A minibinder against a Flavobacterium DUF5655 domain-containing protein

The binder covers a surface of the Flavobacterium DUF5655 domain-containing protein where strands, loops and parts of helices meet. Loops present a tryptophan and a histidine, the strands add a group of aromatic side chains, and acidic and basic residues offer partners for salt bridges and hydrogen bonds. The binder is a helical miniprotein of 74 residues. All structures and outcomes described here are computed predictions, and none comes from an experiment.

Target sequence: MTRKEHWKNQLNNYTELIEKYKWKQEPMLELVKLFLTNGISELFFPSNSHAALGLSKFANYPLRTEHNMVFISYDQDEDIFKIYFYRGKKNDWLFKKETTVVEDKDINRIKYWLNLI

Starting binder sequence: MTLRDLIMDFWDIYSGKTRNLDELARLFIAFMEKNGIRLSEEAKEKIFEIYRNWELEDDDRVSQNKLIRVLRSQ

Structure prediction before any mutation:
């Protein structure tokens, strides 16, 4: 599956959560759309973990989990994004940021984190 | 209601609440038992293993299918 196909799947996945399951995940769908237009989708591979959007420089296991990852979820009860920064080979996050809006400064920090080896 | 629908109901409650996979596995087990599914100790250990390995897959549906197979065996 190509990077472009992975990103199309993310649009489809969040659309299904919203339309079929009636989840209040419109903020995640809009974030995926932003990443398709702001260059993130050309740099990183997406994945899913419990409806969170995963980002990595690598498409597949084991490299994806051996290097830094970022997971982004939207807590629909609190109406807040949660951004989790993972070091490679860890099964838990090292840093977490909560924000109502994912801003350019957040995107730059995500890029910085994912480009560390 | 299918087993997949029940799993999605669990996620509706807990998606975005925590990234701790052991905690999610414990919550999943409690949710299934609350909904009338009896789980053997062997099944509970398989569920923890599925959750610990969740990040090996890039698509939630792979791990969901593993959970469905465990639940069906009960």
């Amino acid at each position: 599956m190509t990077r472009k196909e992975h990103w199309k799947n993310q649009l489809n996945n969040y659309t299904e959560l919203i339309e079929k399951y009636k989840w209040k995940q419109e903020p995640m769908l809009e974030l995926v759309k932003l990443f398709l237009t702001n260059g993130i989708s050309e740099l990183f591979f997406p994945s899913n973990s419990h409806a969170a959007l995963g980002l990595s420089k690598f498409a597949n296991y084991p490299l994806r989990t051996e290097h830094n990852m970022v997971f982004i979820s939207y807590d629909q009860d609190e109406d807040i994004f949660k951004i989790y920064f993972y070091r490679g080979k860890k099964n838990d996050w090292l840093f977490k940021k909560e924000t109502t809006v994912v801003e350019d400064k957040d995107i730059n920090r995500i890029k910085y984190w994912l480009n560390l080896i | 209601m299918t087993l997949r629908d029940l799993i999605m109901d669990f996620w509706d409650i807990y998606s975005g609440k925590t990234r701790n996979l052991d905690e999610l596995a414990r919550l999943f087990i409690a949710f299934m038992e609350k909904n009338g599914i009896r789980l053997s100790e062997e099944a509970k250990e398989k569920i923890f293993e599925i959750y610990r390995n969740w990040e090996l897959e890039d698509d939630d549906r792979v791990s969901q299918n593993k959970l469905i197979r465990v639940l069906r065996s009960q």

Each design makes a swap in the binder and is compared with the running best, which at first is the starting sequence.

R19M, in the loop after the binder's first helix, is predicted to destabilize the complex. The arginine hydrogen bonds to the backbone and side chain of target S49 and to Y86, while lying against F71 and Y84. Methionine could offer nonpolar contact to those rings but cannot donate the hydrogen bonds, which may be the cost. Its own placement is uncertain, and the swap is dropped.

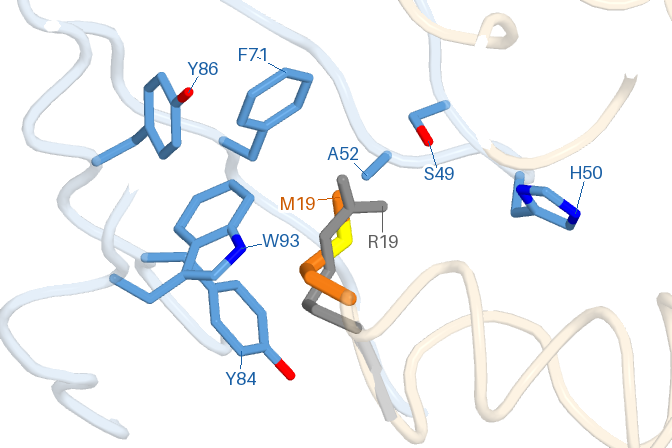
R19M is shown with the old side chain in gray, the new one in orange, and target residues including S49, F71, Y84 and Y86 in blue. In every panel, a dashed line is a polar contact in that particular model; the text follows the consensus of the predictions, so the two can differ.

With L24N, in the second helix, the design comes out about level in the prediction. The leucine rests against target H50, and asparagine puts a polar amide in place of that nonpolar contact. The model does not settle on a bound arrangement for this variant, so the tolerance is unexplained. Leucine stays.

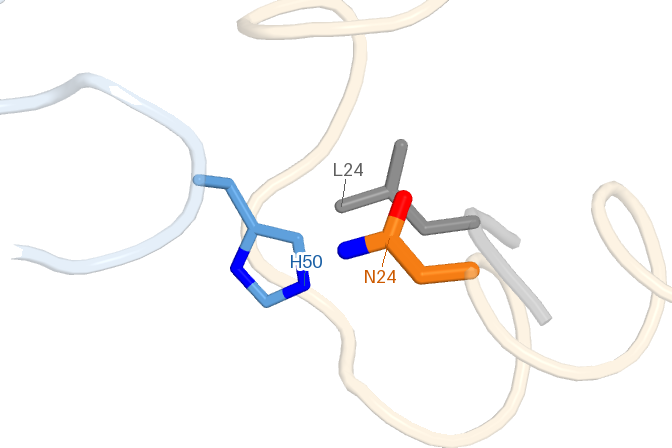
Binder swap L24N is shown beside target H50.

D58E, in the loop between the third and fourth helices, is expected to leave affinity about the same. The aspartate touches target S47, and its backbone hydrogen bonds to the backbone of target N48. A main-chain bond could survive a slightly longer acid, although the glutamate's contacts cannot be read reliably. The running best is unchanged.

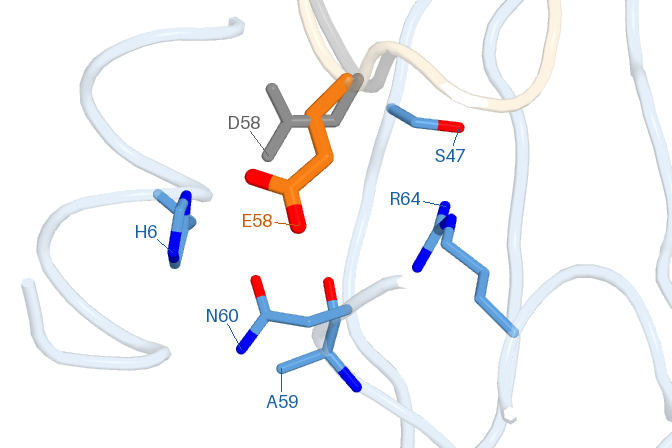
Binder swap D58E appears with target S47, A59, N60 and R64.

M8Y, in the first helix, neither boosts nor diminishes predicted binding to any clear degree. The methionine lies against target Y21 and W23, where a flexible, sulfur-containing chain suits the aromatic rings. Whether tyrosine makes equivalent contacts is unresolved, and it is not adopted.

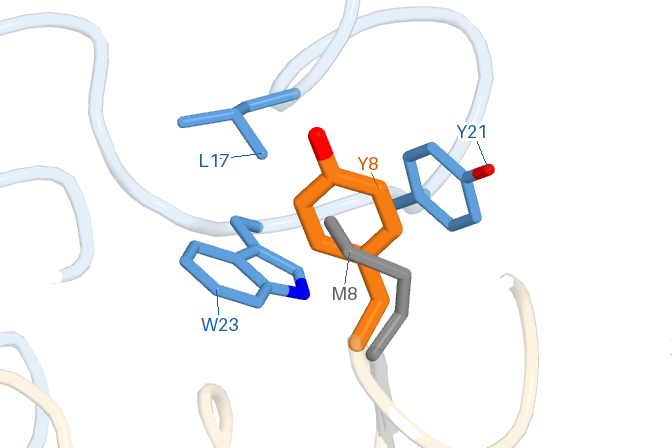
Binder swap M8Y is drawn near target L17, Y21 and W23.

The modelled interface holds roughly steady with W11T, also in the first helix. The tryptophan touches target W23 and H50, while the much smaller threonine has no dependable placement. That so large a ring can go without a clear penalty suggests it brings little net benefit. The starting sequence remains the running best.

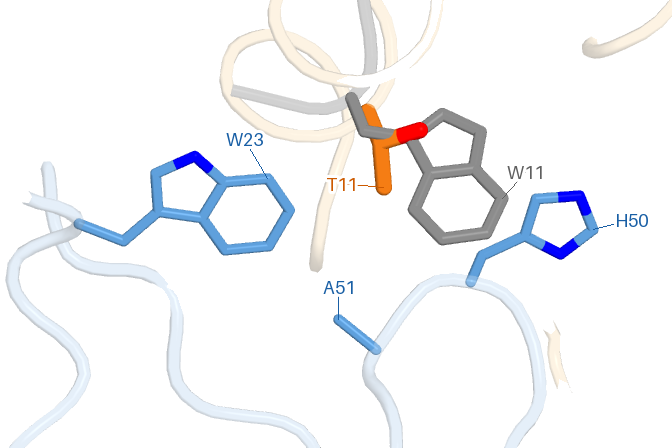
Binder swap W11T is shown with target W23, H50 and A51.

W11L is predicted to leave the stability of the complex essentially unchanged. Leucine reaches target W23 and H50, as the tryptophan does. An aliphatic side chain can apparently stand in for the ring here, but this one gives no advantage and is not kept.

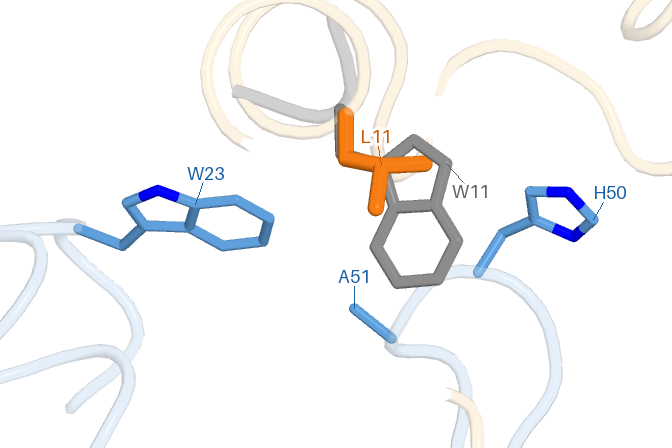
Binder swap W11L appears beside target W23, H50 and A51.

D60Y, in the fourth helix, comes out behind in the prediction. The aspartate sits against target N48 and S49 and hydrogen bonds to the backbone of H50 and A51. A short carboxylate is well suited to accepting bonds from the amides of a loop, and a bulky tyrosine probably cannot reproduce that fit. The variant's geometry is uncertain, and aspartate is retained.

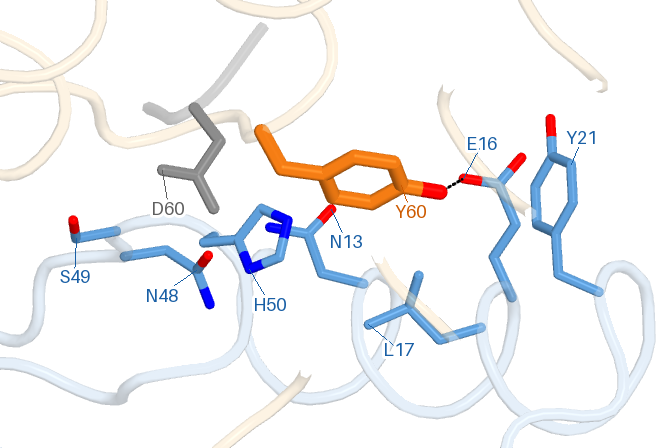
Binder swap D60Y is drawn among target E16, L17, Y21, N48, S49 and H50.

Predicted binding is about the same with K17R, in the loop after the first helix. The lysine lies against target D75 and D77 and forms salt bridges with them. Arginine preserves the positive charge facing this acidic patch, a plausible reason for the tie, though its contacts are not established. Lysine stays.

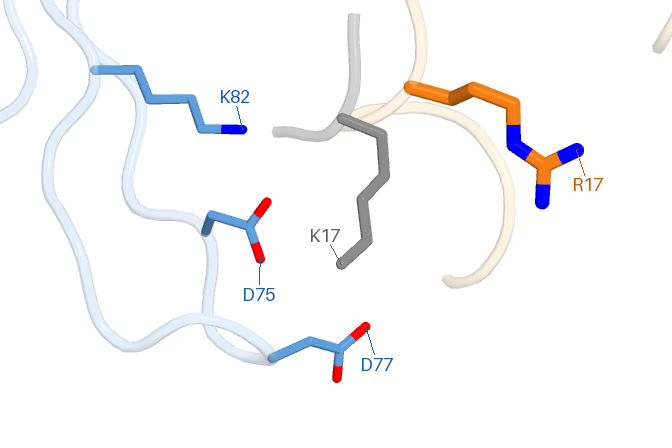
Binder swap K17R is shown with target D75, D77 and K82.

K17L is expected to reduce affinity. Leucine cannot form the lysine's salt bridges to target D75 and D77, and the model gives no trustworthy picture of what it does instead. Set beside the tolerated arginine, this result suggests that charge matters more here than exact shape. The swap is discarded.

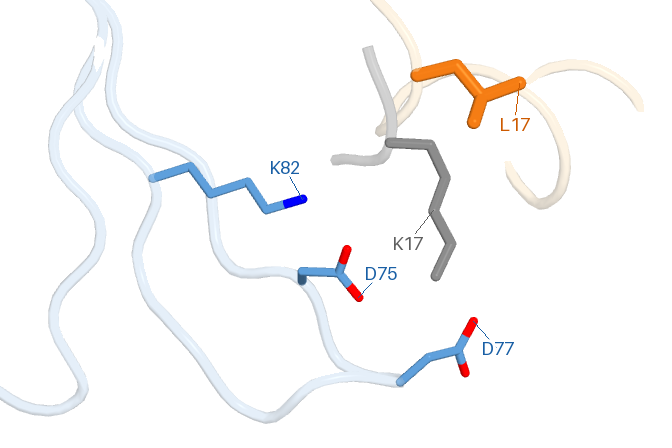
Binder swap K17L appears near target D75, D77 and K82.

With R19E, the modelled interface deteriorates. Glutamate is shorter than arginine, reverses its charge and cannot donate a hydrogen bond to the backbone carbonyl of target S49. An anion is also a poor partner for the faces of rings such as target F71 and Y84. These reasons are inferred from the old contacts, since the new ones are unclear, and the running best stands.

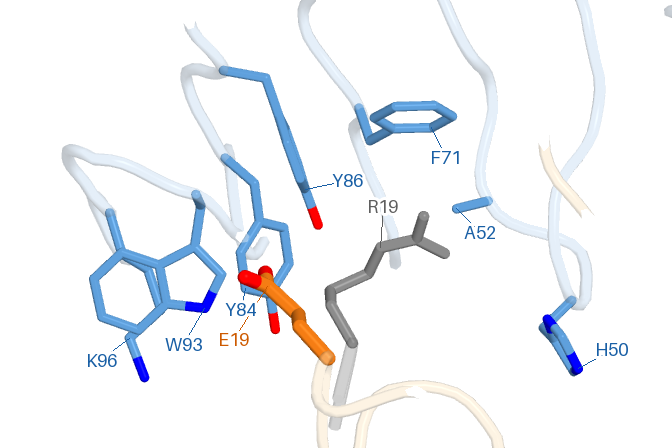
Binder swap R19E, laid onto the earlier design's pose, is shown with target F71, Y84, Y86 and W93.

R19K is predicted to diminish binding. Lysine keeps the charge but lacks the flat guanidinium group with which arginine can bond to target S49 and Y86 while lying among aromatic rings. Its position is not reliably modelled. With methionine, glutamate and lysine all behind, the site seems to need arginine's shape and spread of donors, so R19 is kept.

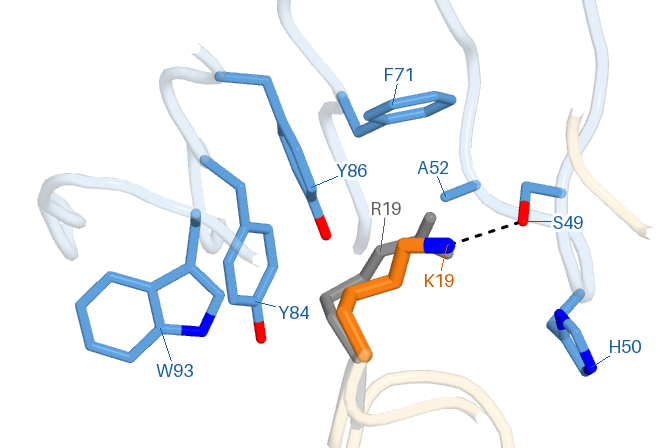
Binder swap R19K is drawn with target S49, F71, Y84, Y86 and W93.

The design carrying E57A, in the loop after the third helix, falls behind in the prediction. The glutamate's contact is a hydrogen bond from its backbone to target R64, which alanine could in principle also make, so the contacts do not explain the loss. Removing a negative charge near that arginine or altering the loop's shape might matter, but the variant's structure is too uncertain to say. Glutamate stays.

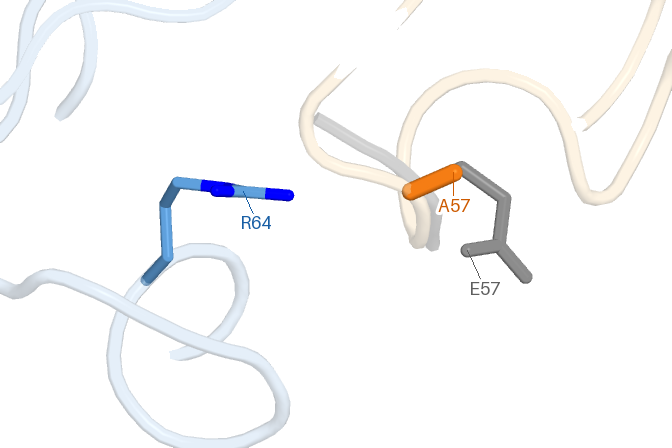
Binder swap E57A is shown beside target R64.

W11M is predicted to stabilize the complex greatly. Methionine keeps the contacts with target W23 and H50, and binder F10 and D60 now also rest against H50. Binder S15 loses its contact with target W23, and binder D60 no longer lies against S49. A slim, unbranched chain may let the binder close more snugly around the histidine. Threonine and leucine, both branched, give no such gain, so merely removing the tryptophan's bulk appears insufficient. This design becomes the running best.

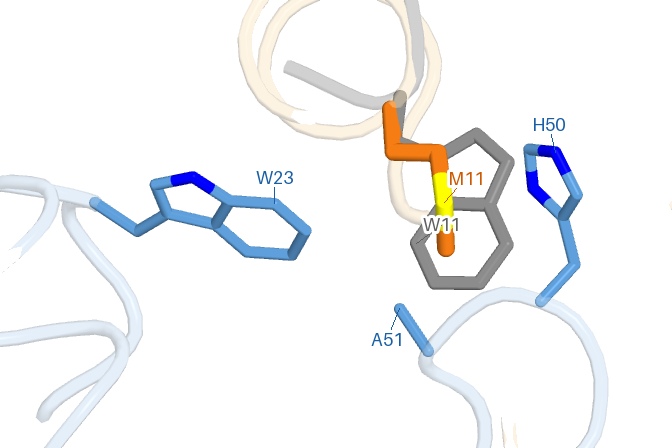
Binder swap W11M appears with target W23, H50 and A51.

Added to W11M, the neighbouring swap D12R is expected to enhance affinity. The aspartate touches target W23 and hydrogen bonds to Q76, whereas arginine keeps only the W23 contact. Elsewhere, binder S15 now meets target H50 and hydrogen bonds to its backbone and side chain, while binder K17 loses close packing with target D77 but keeps the salt bridge. The gain may come from removing the aspartate and letting the first helix settle toward H50, rather than from anything particular to arginine. W11M+D12R is carried forward.

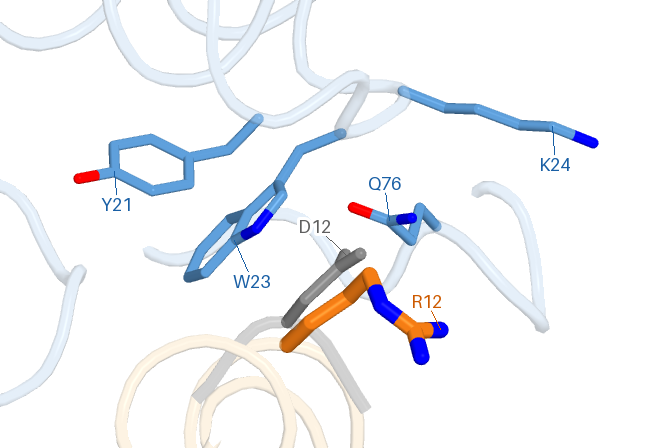
Binder swap D12R is drawn near target Y21, W23, K24 and Q76.

G16A, in the loop just beyond that helix, improves the modelled interface. The backbone hydrogen bond to target K82 persists, and the new methyl group touches target D75. Binder R19 gains contact with target W93, while binder K17 stops lying against D75 but remains paired with it by charge. Alanine probably fills a small gap and may also restrain a loop that glycine leaves flexible. The running best is now W11M+D12R+G16A.

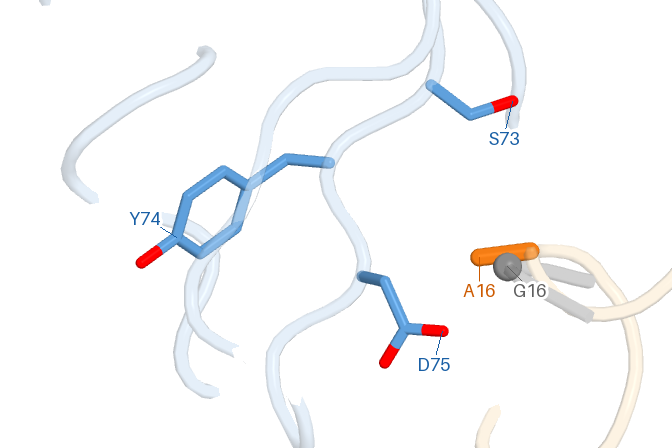
Binder swap G16A is shown with target S73, Y74 and D75.

On this background, K17R comes out about even in the prediction. The lysine forms salt bridges with target D75 and D77, yet the arginine makes no persistent contact with the target. The contacts do not account for the tie, although a general attraction between a positive residue and the acidic patch may be enough. Lysine is retained.

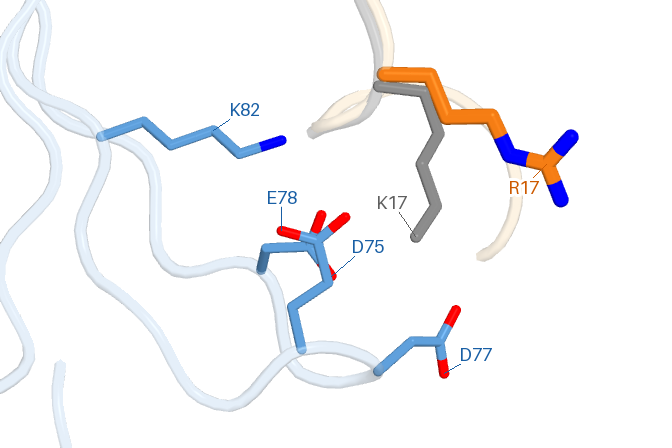
Binder swap K17R appears beside target D75, D77, E78 and K82.

Expected affinity hardly moves with R12A. Alanine touches target W23 as arginine does, so the part of the residue nearest the helix seems sufficient for that contact. This supports the inference that D12R helps mainly by removing the aspartate, with little owed to the added length or positive charge. The running best keeps R12.

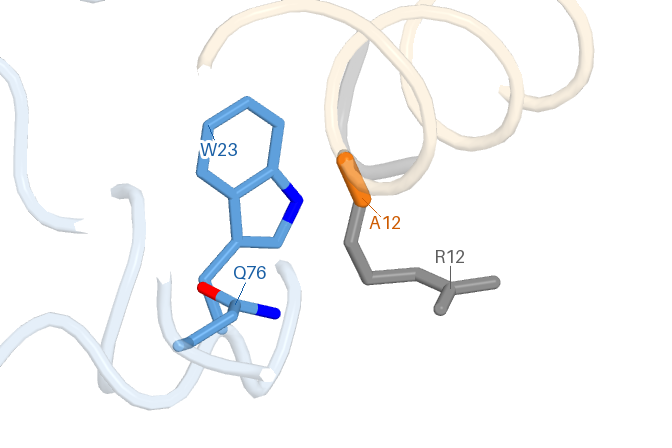
Binder swap R12A is drawn with target W23 and Q76.

L24Y is predicted to destabilize the complex. Tyrosine contacts target H50 as leucine does, while binder K17 regains close contact with target D75 and binder R19 gains a hydrogen bond to target Y86. These additions do not explain the setback. The larger ring may crowd the residues around H50, which would fit the earlier tolerance of the similarly sized asparagine in place of leucine, albeit on a different background. Leucine stays.

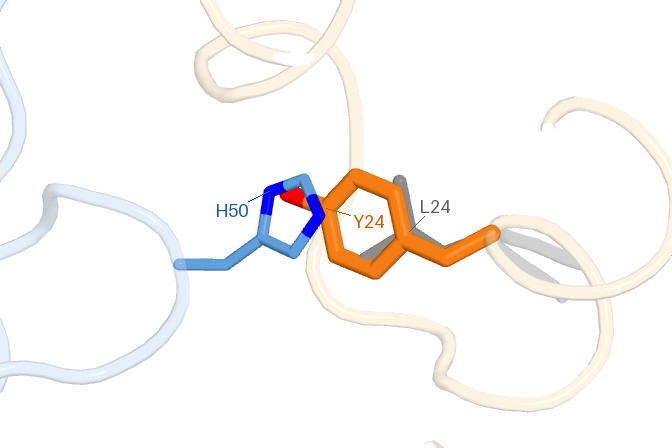
Binder swap L24Y is shown next to target H50.

The best design overall is W11M+D12R+G16A, which comes out far ahead of the start in the prediction and has a confidently modelled interface.

Final binder sequence: MTLRDLIMDFMRIYSAKTRNLDELARLFIAFMEKNGIRLSEEAKEKIFEIYRNWELEDDDRVSQNKLIRVLRSQ

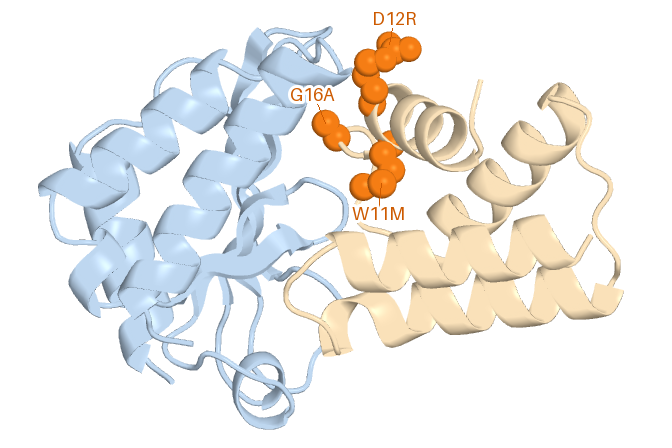
The whole final complex is shown with the target in pale blue, the binder in pale orange and the side chains that differ from the start as orange spheres.

The predictions favor a binder that closely surrounds target H50 and covers W23. In the final model, binder F10, M11, S15, L24, Y51, W54 and D60 gather around the histidine, with S15 and Y51 hydrogen bonding to its side chain, while binder M8, M11 and R12 meet the tryptophan. The largest predicted gain comes from flexible, nonpolar methionine at binder position 11, where leucine and threonine only match tryptophan. Position 12 does better with arginine than with aspartate, and alanine serves about as well as arginine. Position 16 prefers alanine to glycine.

Among the binder's polar positions, the predictions favor arginine at 19 for target S49 and the nearby aromatic rings, aspartate at 60 for the backbone of target H50 and A51, glutamate over alanine at 57 near target R64, and a positive side chain at 17 facing target D75 and D77. Binder E55, L56 and R61 extend the interface to target S49, Y61 and E16 respectively, but their preferences are untested, as are those of binder F10, S15, Y51 and W54. Binder positions 8 and 58 show some latitude in the starting design. The changes to avoid are replacing R19, even with lysine, removing the charge at 17 or 57, and placing a ring as bulky as tyrosine at 24 or 60.